# Side-chain chemistry at a nanobody interface with a phosphopantetheine-containing protein

The site on this phosphopantetheine-containing protein from Actinomycetes is largely helical, with hydrocarbon side chains lying close to polar and charged ones. A binder must cover the greasy surface without crowding it or stranding polar groups away from water. The binder here is a 119-residue nanobody (VHH), numbered sequentially along its chain and not by an antibody scheme.

Target sequence: MAVYEGAVAQVWADVIGVDVSEVDTVTSFFDVGGNSFLLIKLVDELNSVLGIETDIVALLEYSTIEEFVAHCNSRLDRAESEPA

Starting nanobody: QVQLVESGGGLVQAGGSLRLSCTASGRTFSIDLMAWFRQAPGKEREFLATVLVEDDETYYMDSVKGRFTISRDKGKNTVYLQMDSLKPEDTAVYYCTAIDIRGPPELYWGQGTQVTVSS

Structure prediction before any mutation:
Amino acid sequence: MAVYEGAVAQVWADVIGVDVSEVDTVTSFFDVGGNSFLLIKLVDELNSVLGIETDIVALLEYSTIEEFVAHCNSRLDRAESEPA
Amino acid sequence: QVQLVESGGGLVQAGGSLRLSCTASGRTFSIDLMAWFRQAPGKEREFLATVLVEDDETYYMDSVKGRFTISRDKGKNTVYLQMDSLKPEDTAVYYCTAIDIRGPPELYWGQGTQVTVSS
């Protein structure tokens, strides 16, 4: 299932405690008040709410919503094109 | 700088247990998170569990929740992974990582320790 910026933005907003209208998809999580506690919470929420099996290293490497969503969809495309 | 050394891997029978250790050295006071990953041959590296250094809060992936326990020894800059009820599917190289996010994020990896679970 494709990952959408709007869905990820809502999870981010819930984790950092702002309205989703305040979320900028090109700003790093760590520049908008993200810290190690919120990083763990973000991984947990992304996995439980969206079912995407992400991790703390992925969010370090792809730390904006735009980058993160592109990464997740790239993984899905590779998995769909390489059937077992 | 931070250097990580894993230990405690080996061969174990299915249903058995192992305890992995990872000791950090260098600029360890700046580490915010420590975590365990594993990588089986031909597969992507898999996140398993993490612990927040400040207050020991933990998070586990569903694949290992209830079987694996991450913990720390603050006095030794050491993180552990207690692995119980091991299955052949747990066979992999297990990696420790440390993460510093007090400035631009920095990520450190150990060399890995092999765990082999025989049926």

All structures and outcomes are computed, and none is measured experimentally. Each step edits the parent, meaning the best design so far, and is compared with it.

## CDR3 and CDR2 on the nonpolar surface

Step 1 puts phenylalanine in place of Leu107 in the binder's CDR3, and the variant shows reduced predicted binding. Leucine rests against target Val57, whereas the phenylalanine variant cannot be placed reliably on the target. A rigid ring may fit poorly here, but no contacts are available to confirm this. Leucine stays.

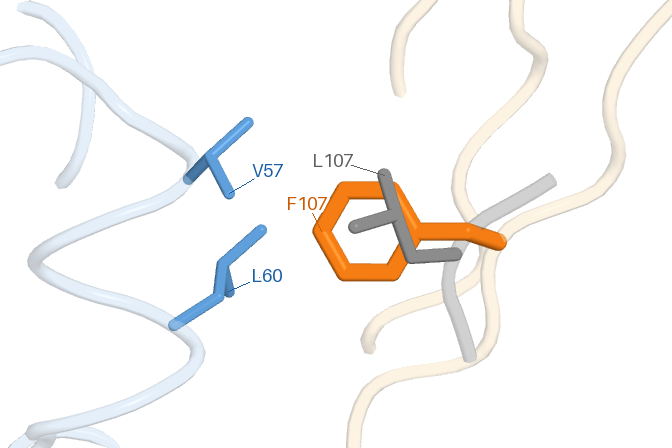
Phenylalanine in place of Leu107 near target Val57 and Leu60, with the old side chain gray, the new one orange and target residues blue. Here and below, any dashes link polar atoms that lie close in one sampled model; the discussion ignores those that don't recur across predictions.

In step 2, with phenylalanine in place of Glu57 in CDR2, the modelled grip on the target tightens. Glutamate lies against target Phe37, a ring that offers its charge no partner. Phenylalanine keeps that contact and also reaches target Ile40. The better nonpolar match probably explains the gain, which comes even though binder Pro105 loses touch with target Phe30. This variant becomes the parent.

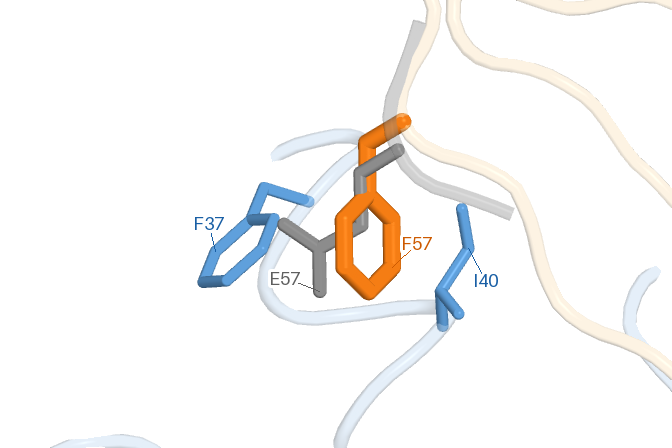
Phenylalanine in place of Glu57, with target Phe37 and Ile40.

Step 3 combines valine in place of binder Phe57, tyrosine in place of Ile99 and histidine in place of Ile101. Predicted binding drops sharply. In the parent, Phe57 covers target Phe37 and Ile40, while in CDR3 Ile99 meets target Ile56 and Leu60, and Ile101 meets target Phe30, Asn35 and Ser36. The variant yields no dependable complex. It removes a ring from CDR2 and adds bulkier, more polar groups to CDR3, so no single edit can be blamed. None is kept.

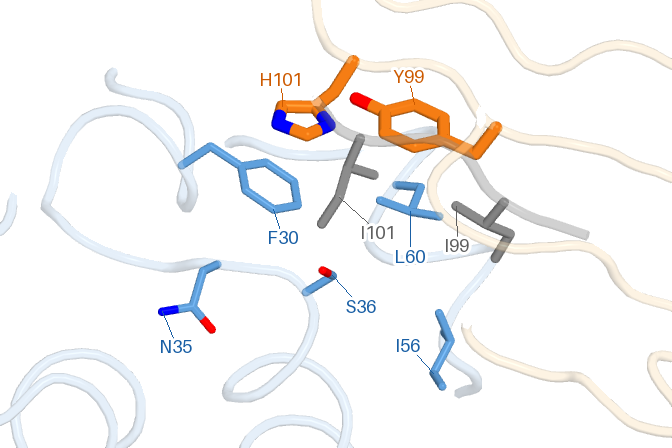
Histidine in place of Ile101 and tyrosine in place of Ile99, with target Phe30, Asn35, Ser36, Ile56 and Leu60.

Step 4 introduces glutamine in place of Thr50, isoleucine in place of Leu52 and valine in place of Ile101. This form is predicted to perform far worse than the parent. In CDR2, Thr50 touches target Ile40, and Leu52 spans target Ser36, Phe37 and Ile40. The variant's position on the target is uncertain. A longer polar group at 50, shifted branching at 52 or shorter reach at 101 could each disturb the fit, and all are discarded.

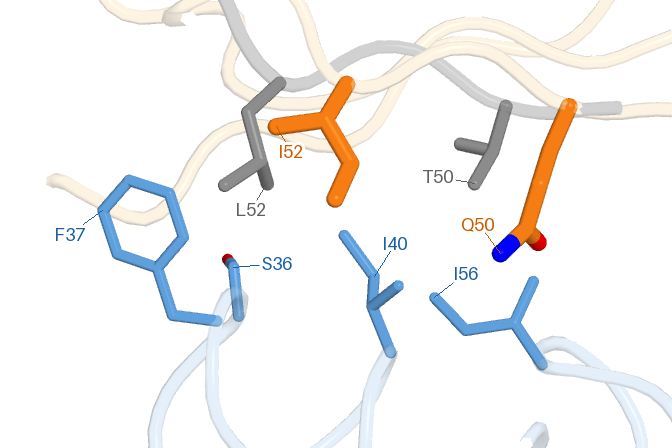
Isoleucine in place of Leu52 and glutamine in place of Thr50, with target Ser36, Phe37, Ile40 and Ile56.

## Around target Asp44 and Leu60

Step 5, phenylalanine in place of Tyr59 in CDR2, brings no predicted gain and no loss. Tyrosine lies on target Ile40 and Asp44 and hydrogen-bonds to the aspartate. Phenylalanine keeps the packing without that bond, while binder Arg45 gains salt bridges to target Asp55 and Glu61 and a contact with target Val57. Either the hydroxyl is worth little or these gains offset its removal. The parent is unchanged.

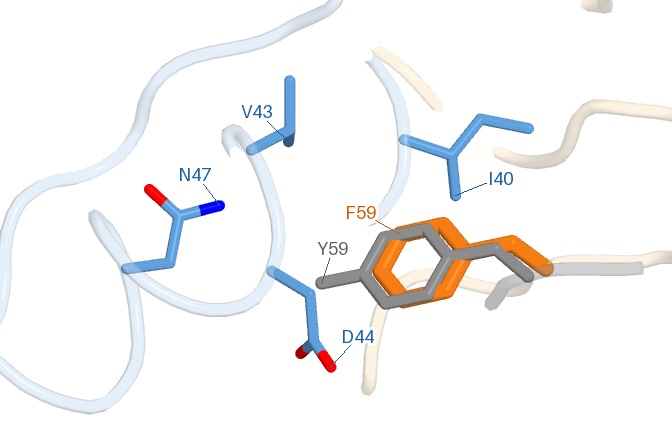
Phenylalanine in place of Tyr59, with target Ile40, Val43, Asp44 and Asn47.

With methionine in place of Ile99 in step 6, the target is expected to be engaged about as well as by the parent. The flexible chain preserves the contacts with target Ile56 and Leu60 and adds target Val57. Binder Pro105 regains target Phe30, but binder Leu33 loses target Ser36. Either aliphatic side chain seems able to fill this space, and isoleucine is retained.

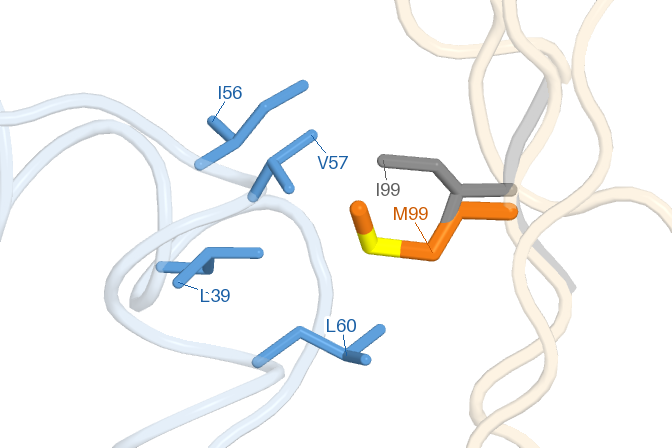
Methionine in place of Ile99, with target Leu39, Ile56, Val57 and Leu60.

Step 7 places arginine where the binder has Tyr59, and the variant shows weaker computed binding. Arginine still touches target Ile40 and Asp44, turning the hydrogen bond into a salt bridge. Binder Pro105 recovers target Phe30, while binder Phe47 loses target Ile56. The ion pair may not repay the cost of desolvating charges and replacing a flat ring with a mobile chain. The edit is dropped.

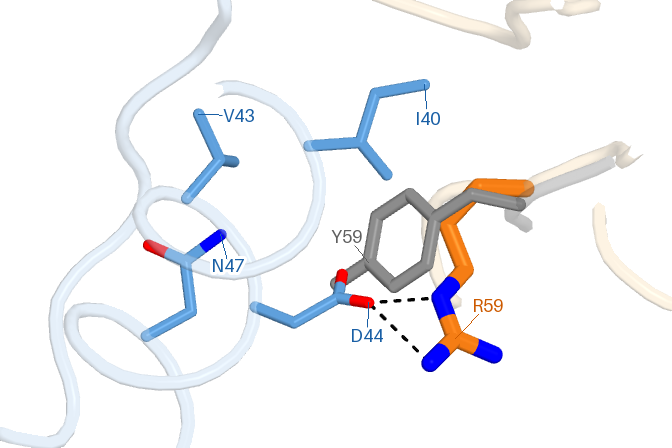
Arginine in place of Tyr59, with target Ile40, Val43, Asp44 and Asn47.

Step 8 brings together phenylalanine in place of Tyr59, leucine in place of Ile101 and asparagine in place of Leu107. The predicted grip tightens. Phe59 keeps target Ile40 and Asp44 without the hydrogen bond, and Leu101 meets target Phe30, Asn35 and Ser36, as isoleucine does. Asn107 touches target Leu60 where leucine touches target Val57, and binder Pro105 returns to target Phe30. Since Phe59 alone is neutral, the CDR3 edits are the likelier source of the gain, though this step cannot separate them. All three pass into the new parent.

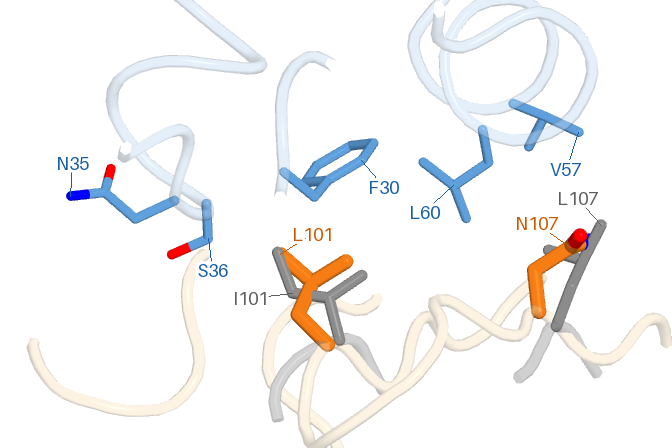
Leucine in place of Ile101 and asparagine in place of Leu107, with target Phe30, Asn35, Ser36, Val57 and Leu60.

## The surface from target Ile40 to Phe30

In step 9, given leucine in place of binder Thr50, modelled binding falls steeply. Threonine touches target Ile40, which might seem to invite a larger hydrocarbon, yet the variant finds no convincing binding arrangement. Leucine may need more room than exists here, or the threonine hydroxyl may matter. Threonine stays.

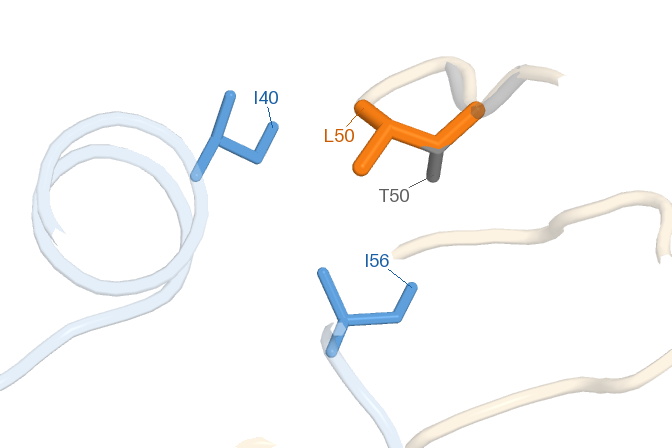
Leucine in place of Thr50, overlaid on the parent's pose, with target Ile40 and Ile56.

Step 10 uses isoleucine in place of Thr50, and this form is also predicted to perform far worse than the parent. Isoleucine shares threonine's branching next to the backbone, but is larger and lacks the hydroxyl. Again no reliable model of the complex emerges, suggesting that branching alone cannot preserve the fit against target Ile40. The parent stands.

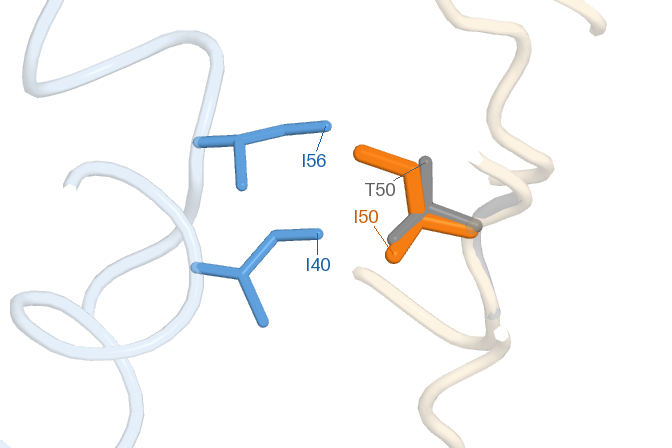
Isoleucine in place of Thr50, overlaid on the parent's pose, with target Ile40 and Ile56.

Step 11, tyrosine in place of binder Phe57, is predicted to bind the target better and is kept. Both rings lie against target Phe37 and Ile40, and no new hydrogen bond appears, so the contacts do not explain the gain. One possibility is that the hydroxyl suits a partly solvent-exposed position while the ring continues to cover nonpolar surface.

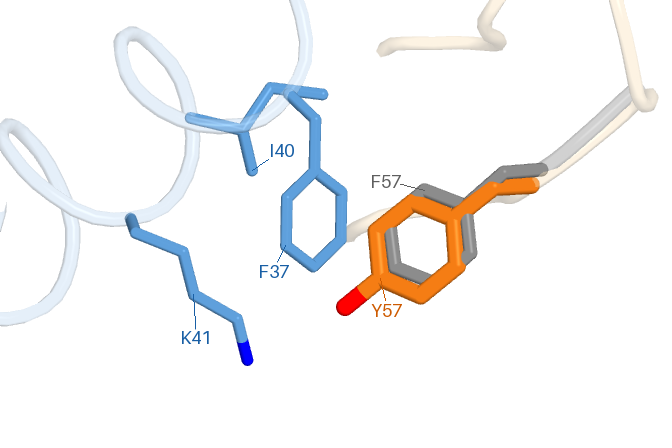
Tyrosine in place of Phe57, with target Phe37, Ile40 and Lys41.

With isoleucine in place of Leu101 in step 12, the target is engaged less well in the prediction. In this parent leucine touches target Phe30 and Ser36. Isoleucine adds target Asn35, but the binder's framework Phe37 loses target Ile56. Because the side chains are isomers, shape is the likely difference. This reversal supports a contribution from Leu101 in step 8, and leucine remains.

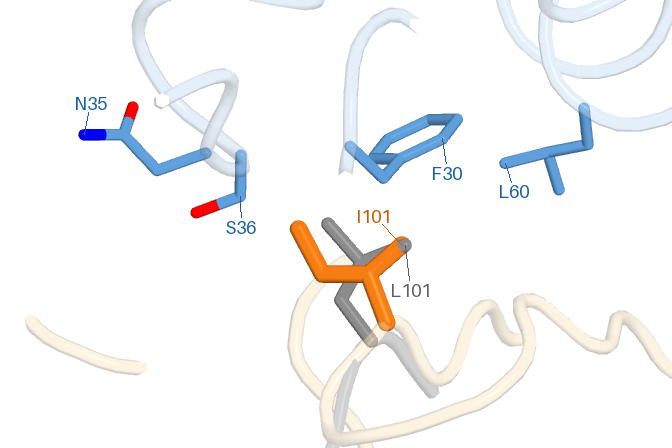
Isoleucine in place of Leu101, with target Phe30, Asn35, Ser36 and Leu60.

Step 13 sets glycine in place of binder Thr50, and the variant shows greatly reduced predicted binding. Glycine has no side chain to offer target Ile40 and makes the backbone more flexible, and the binding geometry becomes uncertain. Since both larger and smaller replacements fare badly, the position seems to need threonine's particular size, its hydroxyl or both. The edit is not carried forward.

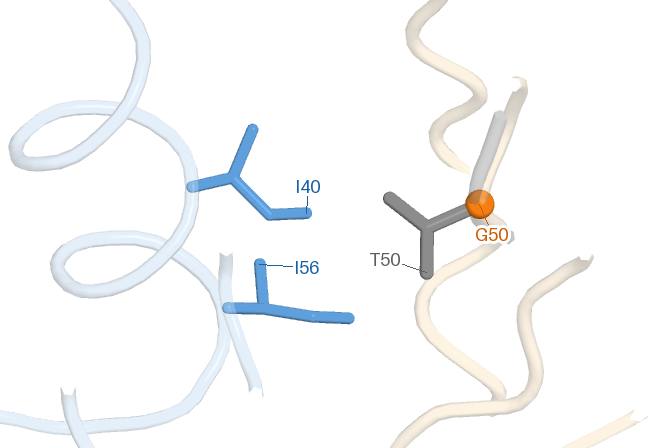
Glycine in place of Thr50, overlaid on the parent's pose, with target Ile40 and Ile56.

## CDR3 and CDR1 around target Ile56

In step 14, with isoleucine in place of binder Asn107, the computed grip loosens. Asparagine touches target Leu60, whereas isoleucine touches both that residue and target Val57, and binder Glu44 gains packing against target Arg75. The added contacts do not account for the decline. Together with step 1, it suggests that bulky hydrophobic groups suit this position poorly. Asparagine is retained.

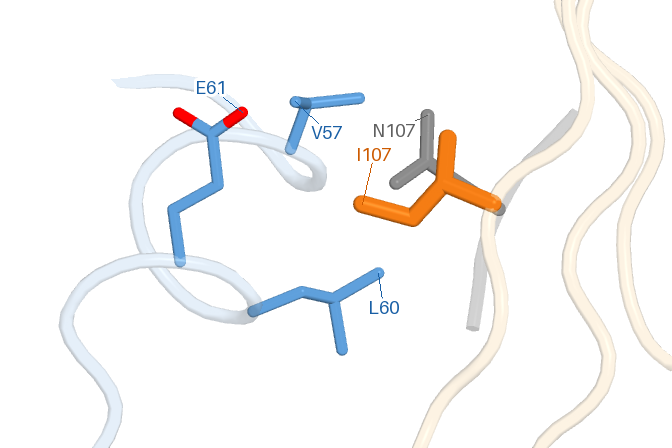
Isoleucine in place of Asn107, with target Val57, Leu60 and Glu61.

Given leucine in place of Met34 in CDR1, step 15 leaves predicted binding level. Neither side chain makes a persistent contact with the target. This position usually faces the nanobody's core, where a conservative exchange need not alter the interface. Methionine stays.

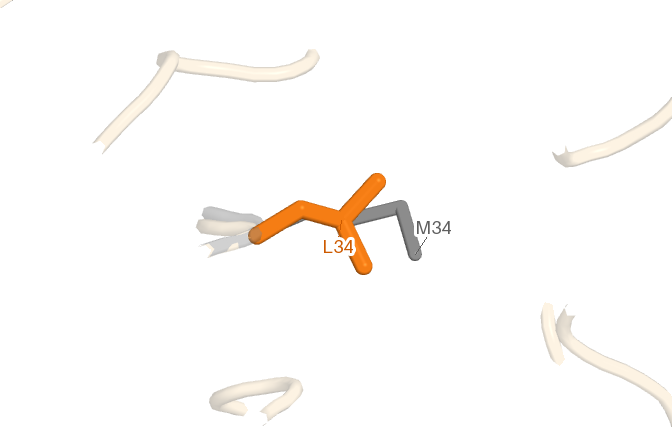
Leucine in place of Met34, with no target residue close enough to draw.

Step 16 puts alanine in place of binder Ile99, and this form is expected to perform far worse than the parent. Isoleucine rests on target Ile56 and Leu60, while alanine only grazes Leu60. Binder Leu33 also loses target Ser36 and Ile40, and the salt bridge from binder Arg45 to target Glu61 disappears. As methionine is tolerated here, nonpolar volume at 99 appears to seat the wider interface. The edit is discarded.

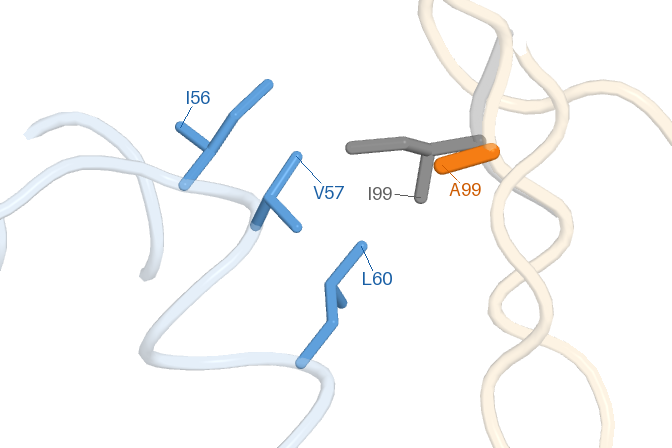
Alanine in place of Ile99, with target Ile56, Val57 and Leu60.

Step 17, arginine in place of Leu33 in CDR1, is predicted to bind far worse and is dropped. Leucine sits against target Ser36 and Ile40, and the arginine variant has no well-defined placement. Neither target residue can balance a positive charge, so partial burial of the guanidinium group is a plausible cause.

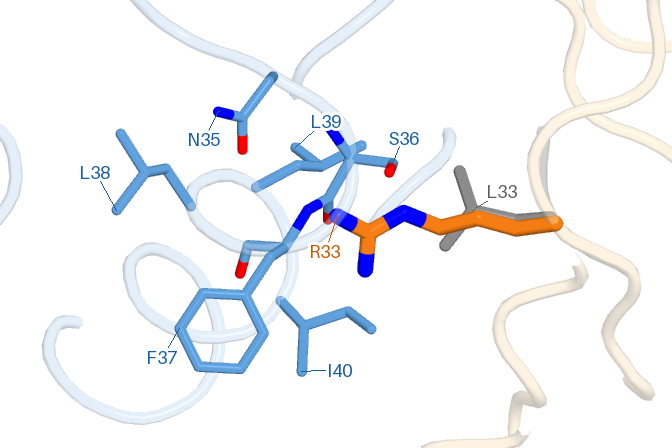
Arginine in place of Leu33, overlaid on the parent's pose, with target Asn35, Ser36, Phe37, Leu38, Leu39 and Ile40.

With methionine in place of Leu33 in step 18, modelled engagement matches the parent's. Methionine keeps target Ser36 and Ile40 and extends to target Leu39 and Ile56, while binder Asn107 picks up target Val57. The wider reach brings no net benefit, but its tolerance suggests that arginine's difficulty is more charge than length. Leucine is retained.

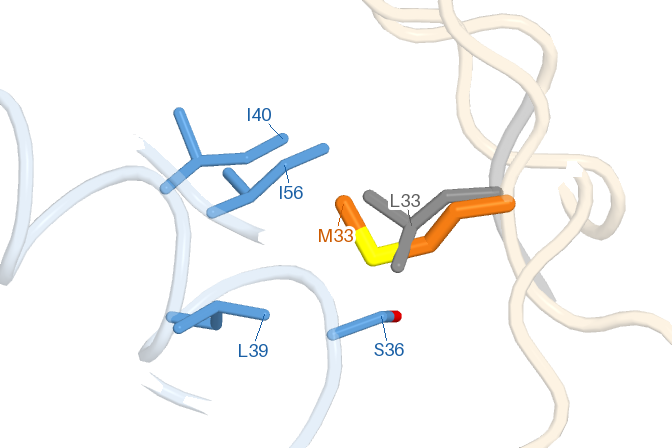
Methionine in place of Leu33, with target Ser36, Leu39, Ile40 and Ile56.

## The whole interface

The best design is the parent established in step 11, carrying Tyr57, Phe59, Leu101 and Asn107. Its interface is modelled with confidence, and it is predicted to bind far better than the starting nanobody.

Final sequence: QVQLVESGGGLVQAGGSLRLSCTASGRTFSIDLMAWFRQAPGKEREFLATVLVEDDYTFYMDSVKGRFTISRDKGKNTVYLQMDSLKPEDTAVYYCTAIDLRGPPENYWGQGTQVTVSS

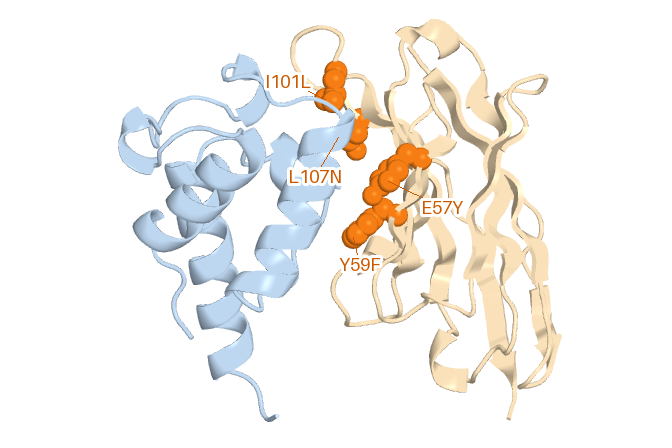
The final complex, with the target pale blue, the binder pale orange and side chains that differ from the start as orange spheres.

The predictions favor close-fitting, uncharged side chains over the target's nonpolar surface. Target Ile40 is surrounded by binder positions 33, 50, 52, 57 and 59. These favor leucine or methionine at 33, threonine at 50, and aromatic rings at 57 and 59, with tyrosine best at 57. Leu52 is never edited alone. In CDR3, position 99 needs a substantial aliphatic chain against target Ile56 and Leu60, position 101 prefers leucine to isoleucine beside target Phe30, and position 107 prefers asparagine to isoleucine.

The unedited framework completes the modelled interface. Binder Phe37, Phe47 and Trp109 together cover target Asp55, Ile56 and Val57, while binder Glu44 pairs with target Arg75 and binder Arg45 with target Asp55 and Glu61.

The predictions argue against charge at binder positions 33, 57 and 59, the tested replacements of Thr50, truncation at 99 and bulky hydrophobic groups at 107. They favor suitable shape and polarity at each position over simply adding contacts or salt bridges.